Fitting a helical minibinder to a bacterial VOC family protein

This site on a bacterial VOC family protein asks a binder to cover nonpolar side chains spread over a helix and a loop, while accommodating the charges and exposed backbone around them. All structures and changes in binding described here are computed, not measured.

Target sequence: MEARFGHVNLVARDWRALAAFYIRVFGCSLVPPERDYQGPELSAGTGVPEAALRGVHLRLPGLGSEGPTLEIYEYAQELDRPPSAANRHGFGHLAFAVPDVEAARSIVLGEGGEPVGDVVTLQTSDGRHVTWAYVTDPEGNILELQSWAPA

Starting binder, 88 residues: MSKKAKDNKENLKVILLIMFESQEEYREKMKKGELTLEELREFVKDYAKVFADDLEGYNEKKFFEYVDSLSYDELMEIVKEVIKEADQ

Structure prediction before any mutation:
């Protein structure tokens, strides 16, 4: 079987506000059309009784117009989740490579994100340096900001 | 010009600036005049739906009517204003 990575999904409390954050902060771009789905096929496919959702795809930056997307959906039928933690089982985080991690962190925090940890720099086994930090988006999803430097 | 017309133009400029500043592909096409009137209208409307809560005095129906009322030349004058202000 051949596979091609298509997208990552976020389930949002407010899909428009969350999409605006990723567009403004990370330069994602809208991929029309806006999604507005409901009906028995959606309920059967998602396993959510009487499923209804709205949202949009965003093209992730840096991989061209045919690259993967970030899919942001808001369901009419919502479930709460446990608080975010870097070591919680499940999908951990999304990572964005940025020119300046300290500057990007400040932008994220100014746009409604929260800190998770400090900015740190590590030397990897190949001699390069990675500077990185964990933050959240405005809905508590963990993001990694990273920047690489040569040895 | 009426307050409603001023609000719609200012909101259009906010949306065009978001497109120009955050989207390198749109930035280059906007500078080169390579977007058609139809493309500009659709992109502006799509972005306005996402950024509605950030737009002062925003009414979607009136804003879309305003955008649709602009000729290509009128819309491109506003695009040029945004590019000029962004480059300063």
């Amino acid at each position: 079987m051949e596979a091609r990575f298509g997208h990552v999904n976020l389930v949002a409390r407010d899909w428009r506000a969350l999409a605006a954050f990723y567009i403004r902060v990370f330069g994602c771009s809208l991929v029309p059309p806006e999604r507005d789905y409901q009906g028995p096929e959606l309920s059967a496919g998602t396993g959510v009784p009487e499923a209804a959702l709205r949202g949009v795809h965003l093209r992730l930056p840096g991989l061209g117009s045919e690259g993967p997307t970030l899919e942001i959906y808001e369901y009419a039928q919502e479930l709460d989740r446990p608080p975010s933690a870097a070591n919680r089982h499940g999908f951990g985080h999304l990572a964005f490579a940025v020119p300046d991690v300290e500057a990007a962190r400040s932008i994220v925090l100014g746009e409604g994100g929260e800190p998770v940890g400090d900015v740190v720099t590590l030397q990897t086994s190949d001699g390069r340096h990675v500077t990185w930090a964990y933050v959240t988006d405005p809905e508590g999803n963990i993001l990694e900001l990273q920047s690489w430097a040569p040895a | 010009m009426s307050k409603k017309a001023k609000d719609n133009k200012e909101n259009l400029k906010v949306i065009l600036l978001i497109m120009f500043e955050s989207q390198e592909e749109y930035r280059e096409k906007m500078k080169k005049g390579e977007l058609t009137l139809e493309e500009l209208r659709e992109f502006v409307k799509d972005y306005a739906k996402v950024f509605a809560d950030d737009l002062e005095g925003y009414n979607e129906k009136k804003f879309f009517e305003y955008v649709d009322s602009l000729s290509y030349d009128e819309l491109m004058e506003i695009v040029k204003e945004v590019i000029k202000e962004a480059d300063q």

The starting design is the first incumbent, the running best on which each edit is made and against which it is judged. Its third helix lays Tyr47, Val50 and Phe51 across the patch around target Ala20, Ile23 and Leu30. Binder Asp54 pairs with target Arg24, and Gln23, in a binder loop, rests on target Ser29.

In round one, the interaction between the target and the Val50 to Ile variant is predicted to be largely unaffected. Valine sits against target Ala19, Ala20 and Leu30. Isoleucine keeps these contacts and also reaches Trp15, with no evident benefit, so valine stays.

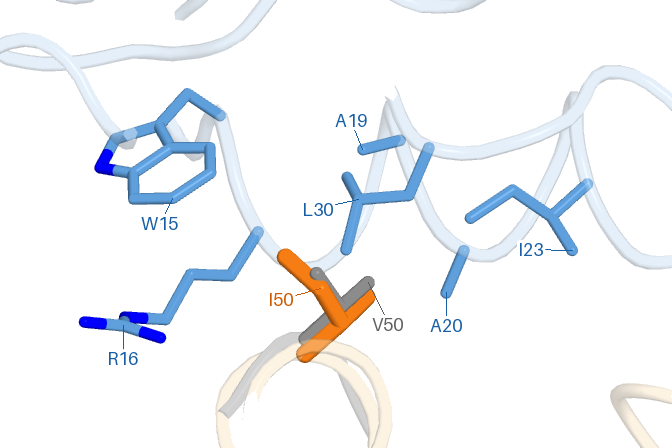
Val50 to Ile, with the old side chain gray, the new one orange, and target residues including Trp15, Ala19 and Leu30 blue. These views use one predicted model apiece and draw its polar contacts as dashes; only those that persist from model to model count as bonds in the text.

With Phe51 to Tyr, predicted affinity falls sharply. The phenyl ring lies against target Ala20, Ile23 and Arg24, whereas the variant cannot be placed reliably. The added hydroxyl may lack room or a hydrogen-bonding partner there.

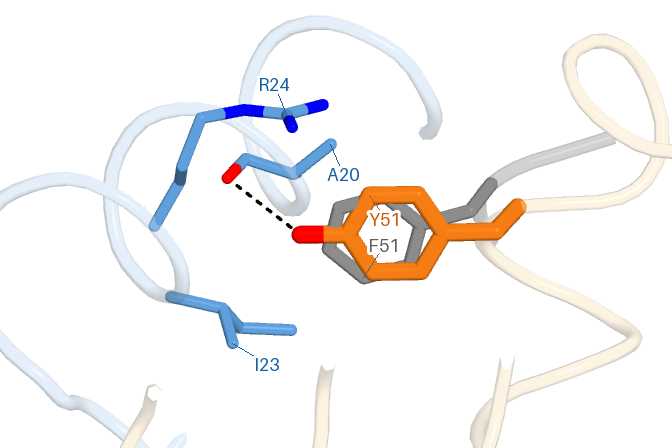
Phe51 to Tyr beside target Ala20, Ile23 and Arg24.

Owing to Val50 to Thr, the modelled interaction is badly undermined. No dependable binding arrangement emerges. Threonine is nearly valine's shape, so the likely cost is putting a hydroxyl where a methyl met the target's alanines and Leu30.

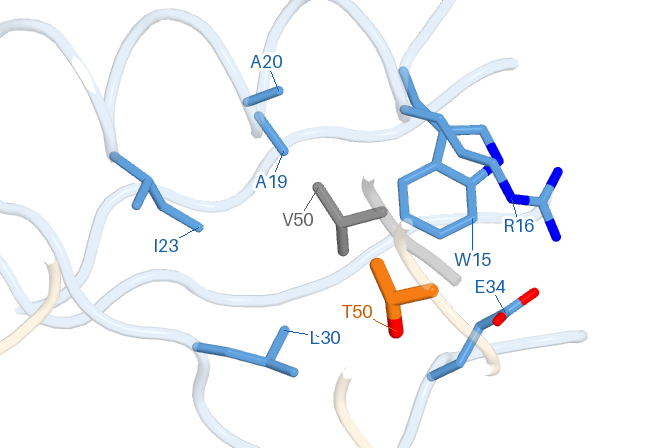
Val50 to Thr among target Ala19, Ala20 and Leu30.

If you change Asp54 to Gly, predicted binding goes down steeply. The salt bridge to target Arg24 is no longer possible, and the binder's placement becomes uncertain. Glycine also makes helices more flexible, and this round alone cannot separate the two effects.

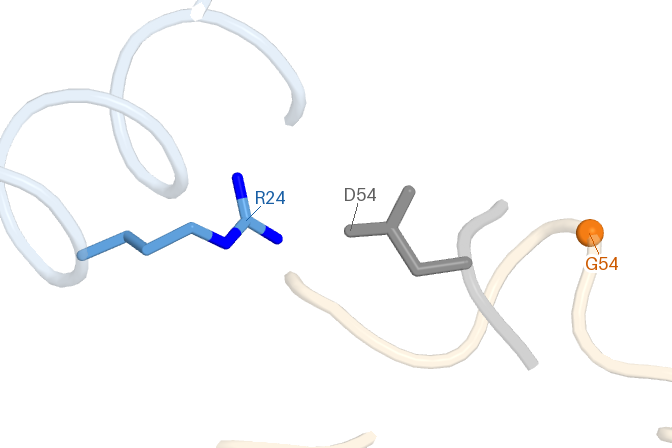
Asp54 to Gly near target Arg24, with the variant laid onto the incumbent's pose.

Next comes Asp54 to Pro, and what follows is an expected impairment of binding. Again the partner for target Arg24 is gone and the model settles on no clear complex. Proline lacks a backbone amide hydrogen and may distort this part of helix 3.

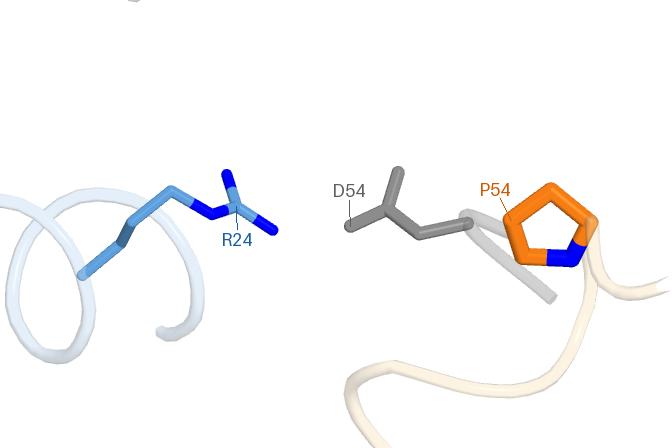
Asp54 to Pro near target Arg24.

For Phe51 to Asp, the computed effect is strongly unfavorable. The variant has no trustworthy pose. A short carboxylate presumably cannot replace the ring's cover of target Ala20 and Ile23, and is costly to strip of water even with Arg24 nearby.

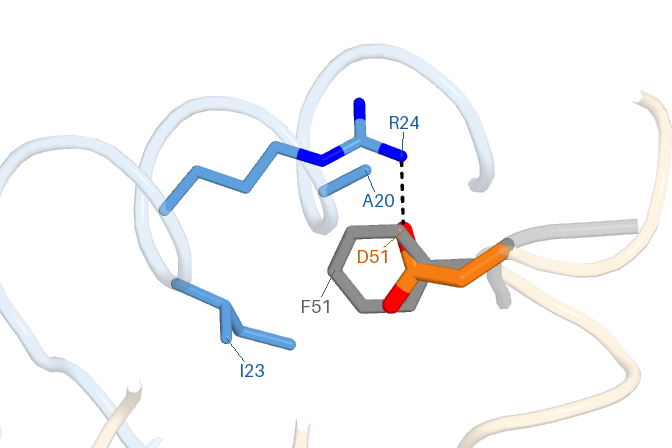
Phe51 to Asp with target Ala20, Ile23 and Arg24.

The target's predicted interaction with the Tyr47 to Leu variant is about the same. Leucine keeps target Leu30 but gives up Ile23. Meanwhile binder Phe43 meets target Leu30 and Pro32, and binder Gln23 hydrogen bonds to the Leu30 backbone. These gains may offset the loss, and the incumbent keeps tyrosine.

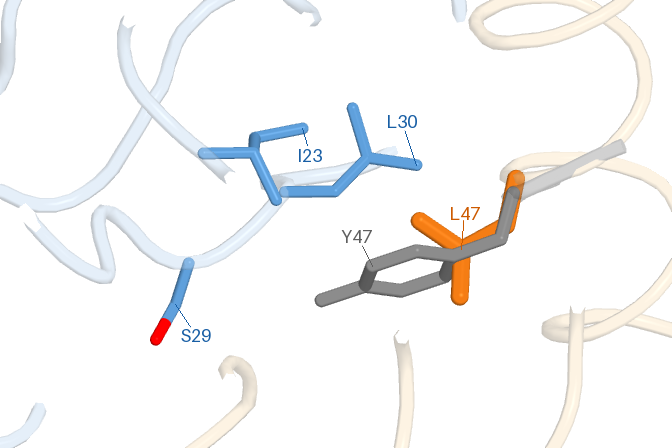
Tyr47 to Leu beside target Ile23, Ser29 and Leu30.

In the event of Asp54 to Thr, affinity is expected to stay put. Threonine only grazes target Arg24, so the salt bridge looks dispensable. That suggests glycine and proline suffer mainly through their effects on the backbone. Aspartate is retained.

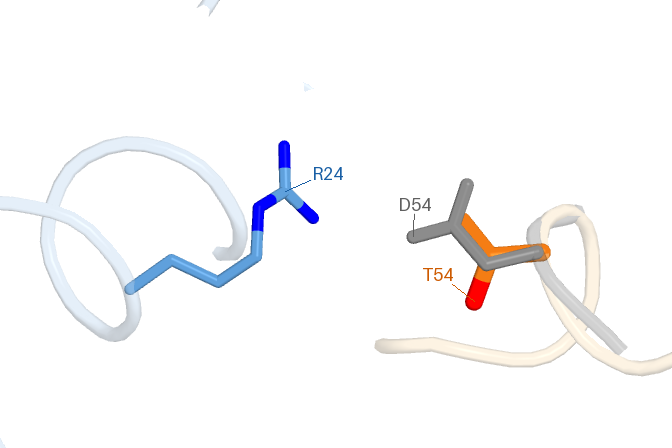
Asp54 to Thr next to target Arg24.

Through Ser22 to Leu, the interaction is predicted to weaken. This serine in helix 1 just brushes target Ile23 and Gly27, and with leucine the complex is poorly defined. A larger side chain may not fit the gap.

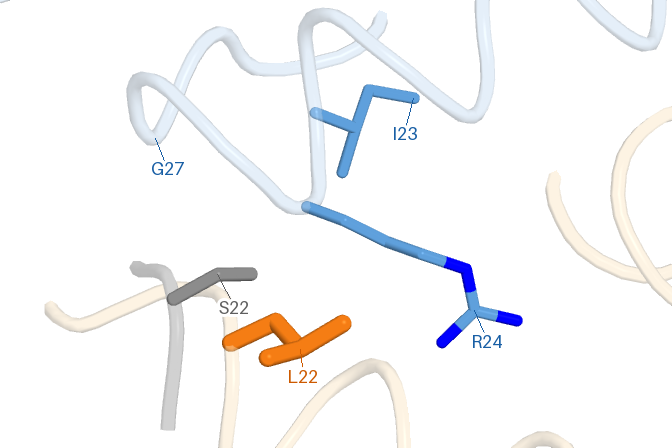
Ser22 to Leu near target Ile23, Arg24 and Gly27.

If you change Val50 to Glu, expected binding drops a long way. The model finds no convincing fit. As with threonine, the likely problem is polarity against target Ala19, Ala20 and Leu30, this time with a full charge.

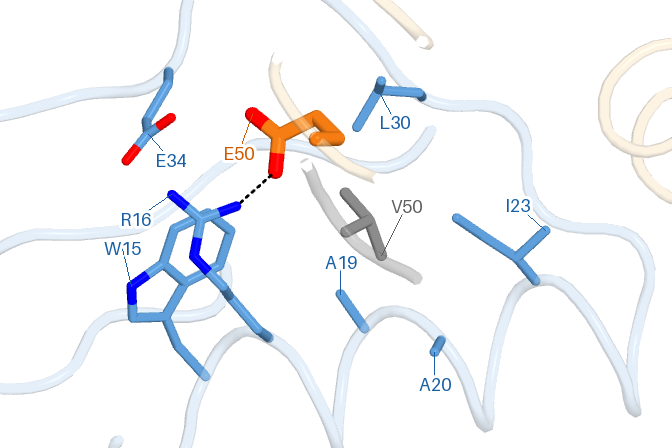
Val50 to Glu among target Ala19, Ala20, Leu30 and Glu34.

Round eleven changes Ala52 to Gly, with no net effect predicted. Neither residue makes lasting contact with the target, and helix 3 apparently tolerates glycine at this spot. The starting design remains the incumbent.

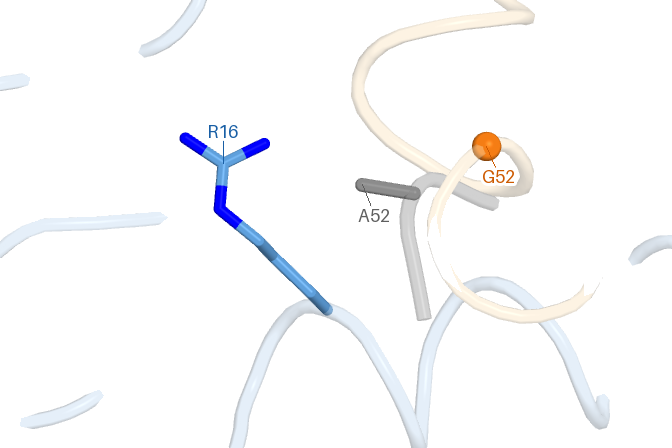
Ala52 to Gly, shown with target Arg16.

For Ile18 to Phe, the computed effect on binding is unfavorable. This isoleucine in helix 1 makes only glancing contact with target Ile23, and the variant's position on the target is left in doubt. So slight a contact does not explain the loss, though the larger ring might crowd the binder's own helices.

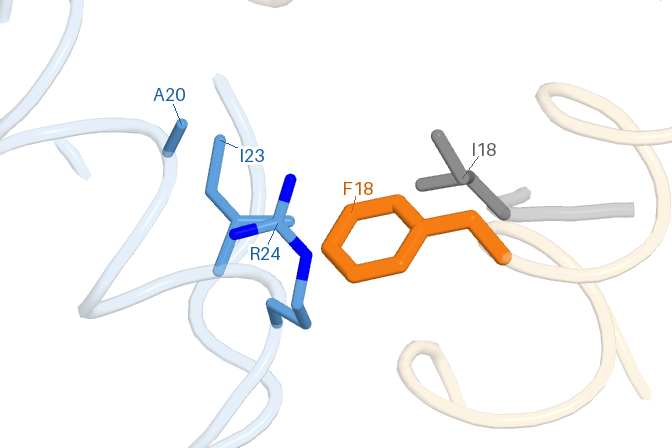
Ile18 to Phe near target Ala20, Ile23 and Arg24.

The interaction between the target and the Asp46 to Met variant is predicted to benefit. Aspartate, in helix 3, hardly reaches target Leu30 and Pro32, while methionine packs against both. Binder Glu42 and Phe43 also settle on Pro32, and binder Tyr26 on target Ser29. A flexible nonpolar chain plausibly suits this greasy stretch of loop better than a carboxylate. Met46 is carried forward.

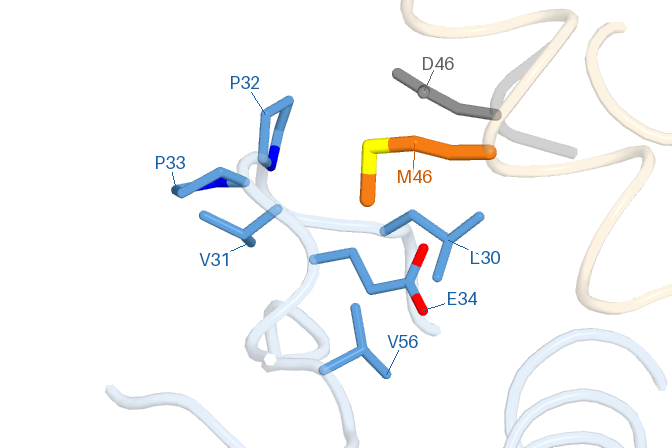
Asp46 to Met beside target Leu30, Pro32 and Glu34.

With Phe43 to Leu, affinity is expected to increase greatly. Both side chains rest on target Pro32, one helical turn from binder Met46. What changes lies around them: binder Gln23 now hydrogen bonds to the backbone of target Cys28 and Ser29, and Met46 extends to target Glu34. The smaller leucine may let the binder sit more snugly along the whole loop. This variant, with Leu43 and Met46, becomes the incumbent.

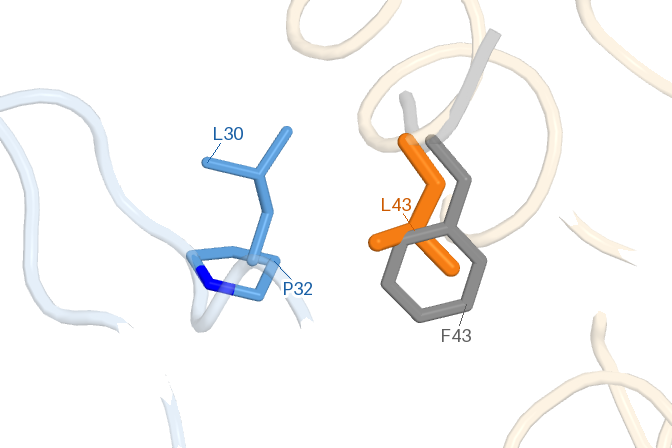
Phe43 to Leu next to target Leu30 and Pro32.

Due to Lys49 to Trp, the modelled interaction is severely weakened. The lysine, in helix 3, lies along target Glu34 and forms a salt bridge with it. Tryptophan touches target Trp15, Glu34 and Arg54 and makes a backbone hydrogen bond with Arg16, but the charge pair is gone, as are binder Gln23's bonds to target Cys28 and Ser29. Making room for the bulky ring may shift the binder off that loop, so touching more residues locally need not help overall.

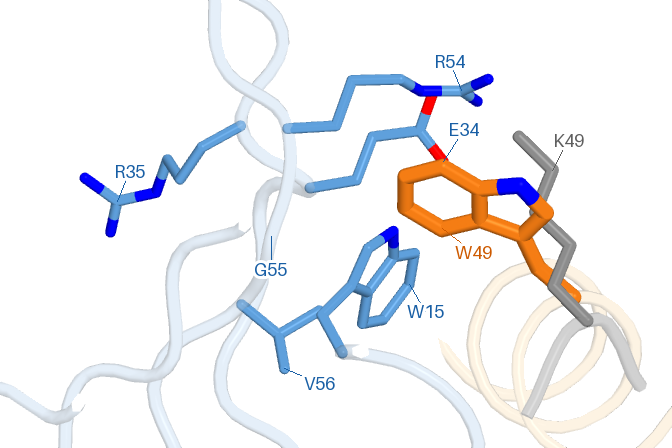
Lys49 to Trp among target Trp15, Glu34 and Arg54.

If you change Val50 to Met, predicted binding goes down markedly. In the current incumbent, valine contacts target Trp15, Ala19, Ala20 and Leu30. Methionine trades Ala20 for target Val56, while binder Lys49 stops packing against target Glu34 and comes near the like charge of target Arg16. Since isoleucine was tolerated earlier and the polar residues were not, this position seems to need a compact, branched shape as well as nonpolar character.

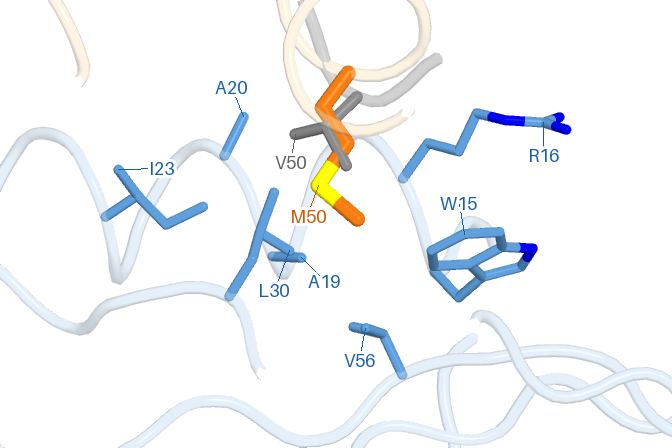
Val50 to Met among target Trp15, Ala19, Ala20, Leu30 and Val56.

The binder is next changed by Gln23 to Ser, and what follows is a predicted enhancement of binding. Glutamine leans on target Ser29 and bonds to the backbone of Cys28 and Ser29. Serine hydrogen bonds to Ser29 alone, and its neighbor, binder Ser22, now packs against target Ile23. The shorter side chain may allow a closer approach while still supplying a polar partner. Ser23 joins Leu43 and Met46 in the incumbent.

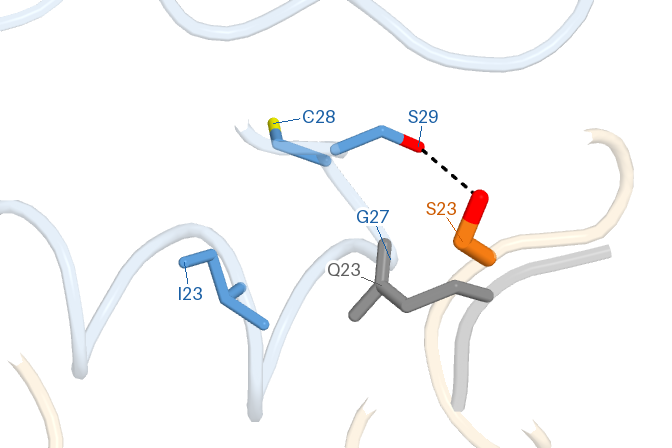
Gln23 to Ser near target Ile23, Gly27, Cys28 and Ser29.

For Lys49 to Gly, the computed effect is roughly neutral. The salt bridge to target Glu34 disappears, and glycine merely skims target Arg16. That charge pair therefore seems to contribute little, which points to bulk as the likelier trouble with tryptophan. Lysine stays.

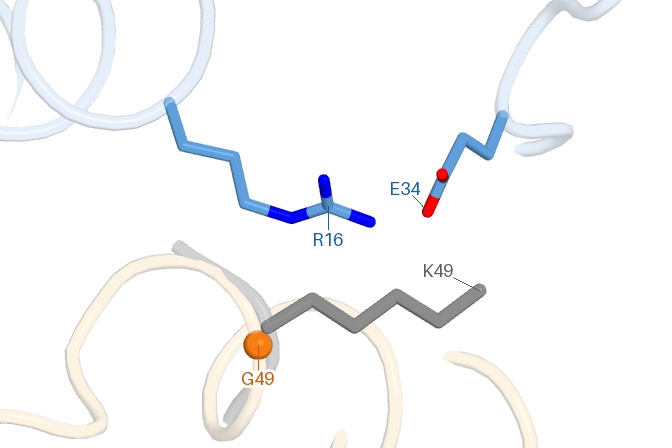
Lys49 to Gly with target Arg16 and Glu34.

The target's interaction with the Leu43 to Ser variant is predicted to suffer. Leucine covers target Pro32, which serine scarcely reaches. The disturbance also spreads: binder Ser22 leaves target Ile23, binder Val50 leaves target Trp15, binder Asp54 loses its salt bridge to target Arg24, and binder Lys49 approaches the positive charge of target Arg54. Taken with the phenylalanine result, this suggests that a medium-sized nonpolar residue here helps seat the entire interface.

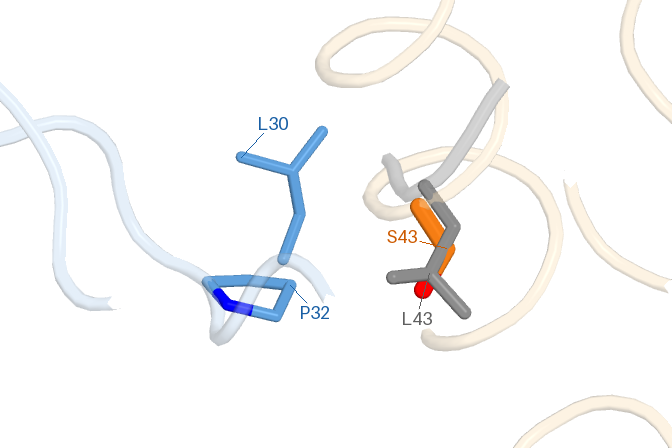
Leu43 to Ser beside target Leu30 and Pro32.

The best design overall carries Gln23 to Ser, Phe43 to Leu and Asp46 to Met. It is predicted to bind far better than the starting design, and its interface is modelled with confidence.

Final binder: MSKKAKDNKENLKVILLIMFESSEEYREKMKKGELTLEELRELVKMYAKVFADDLEGYNEKKFFEYVDSLSYDELMEIVKEVIKEADQ

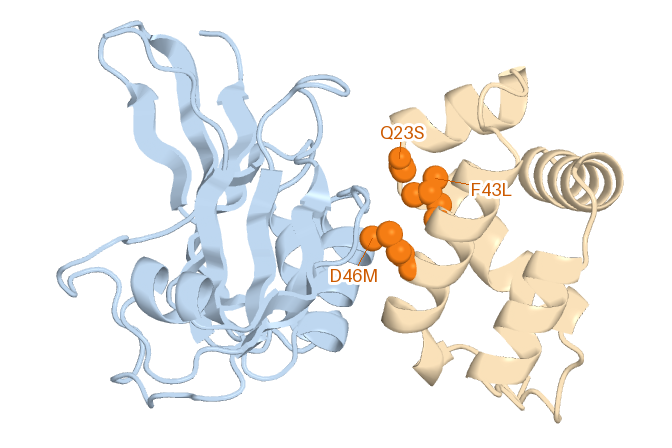
The whole final complex, with the target pale blue, the binder pale orange, and binder Ser23, Leu43 and Met46 as orange spheres.

For this target, the predictions favor a continuous, mostly nonpolar face on binder helix 3. Phe51 covers target Ala20 and Ile23, and a compact valine or isoleucine at position 50 fits against target Trp15, Ala19, Ala20 and Leu30. Position 47 can meet target Leu30 with either tyrosine or leucine. Met46 and Leu43 extend that face over target Pro32, with leucine preferred at 43 to both a larger ring and a small polar group. Near target Ile23 and Ser29, small residues are favored at binder positions 22 and 23, with a hydrogen-bonding group at 23.

The modelled salt bridges from binder Lys49 and Asp54 each look optional. What the predictions disfavor is a hydroxyl or negative charge at 50 or 51, a long methionine at 50, extra bulk at 18, 22 or 49, and glycine or proline at 54.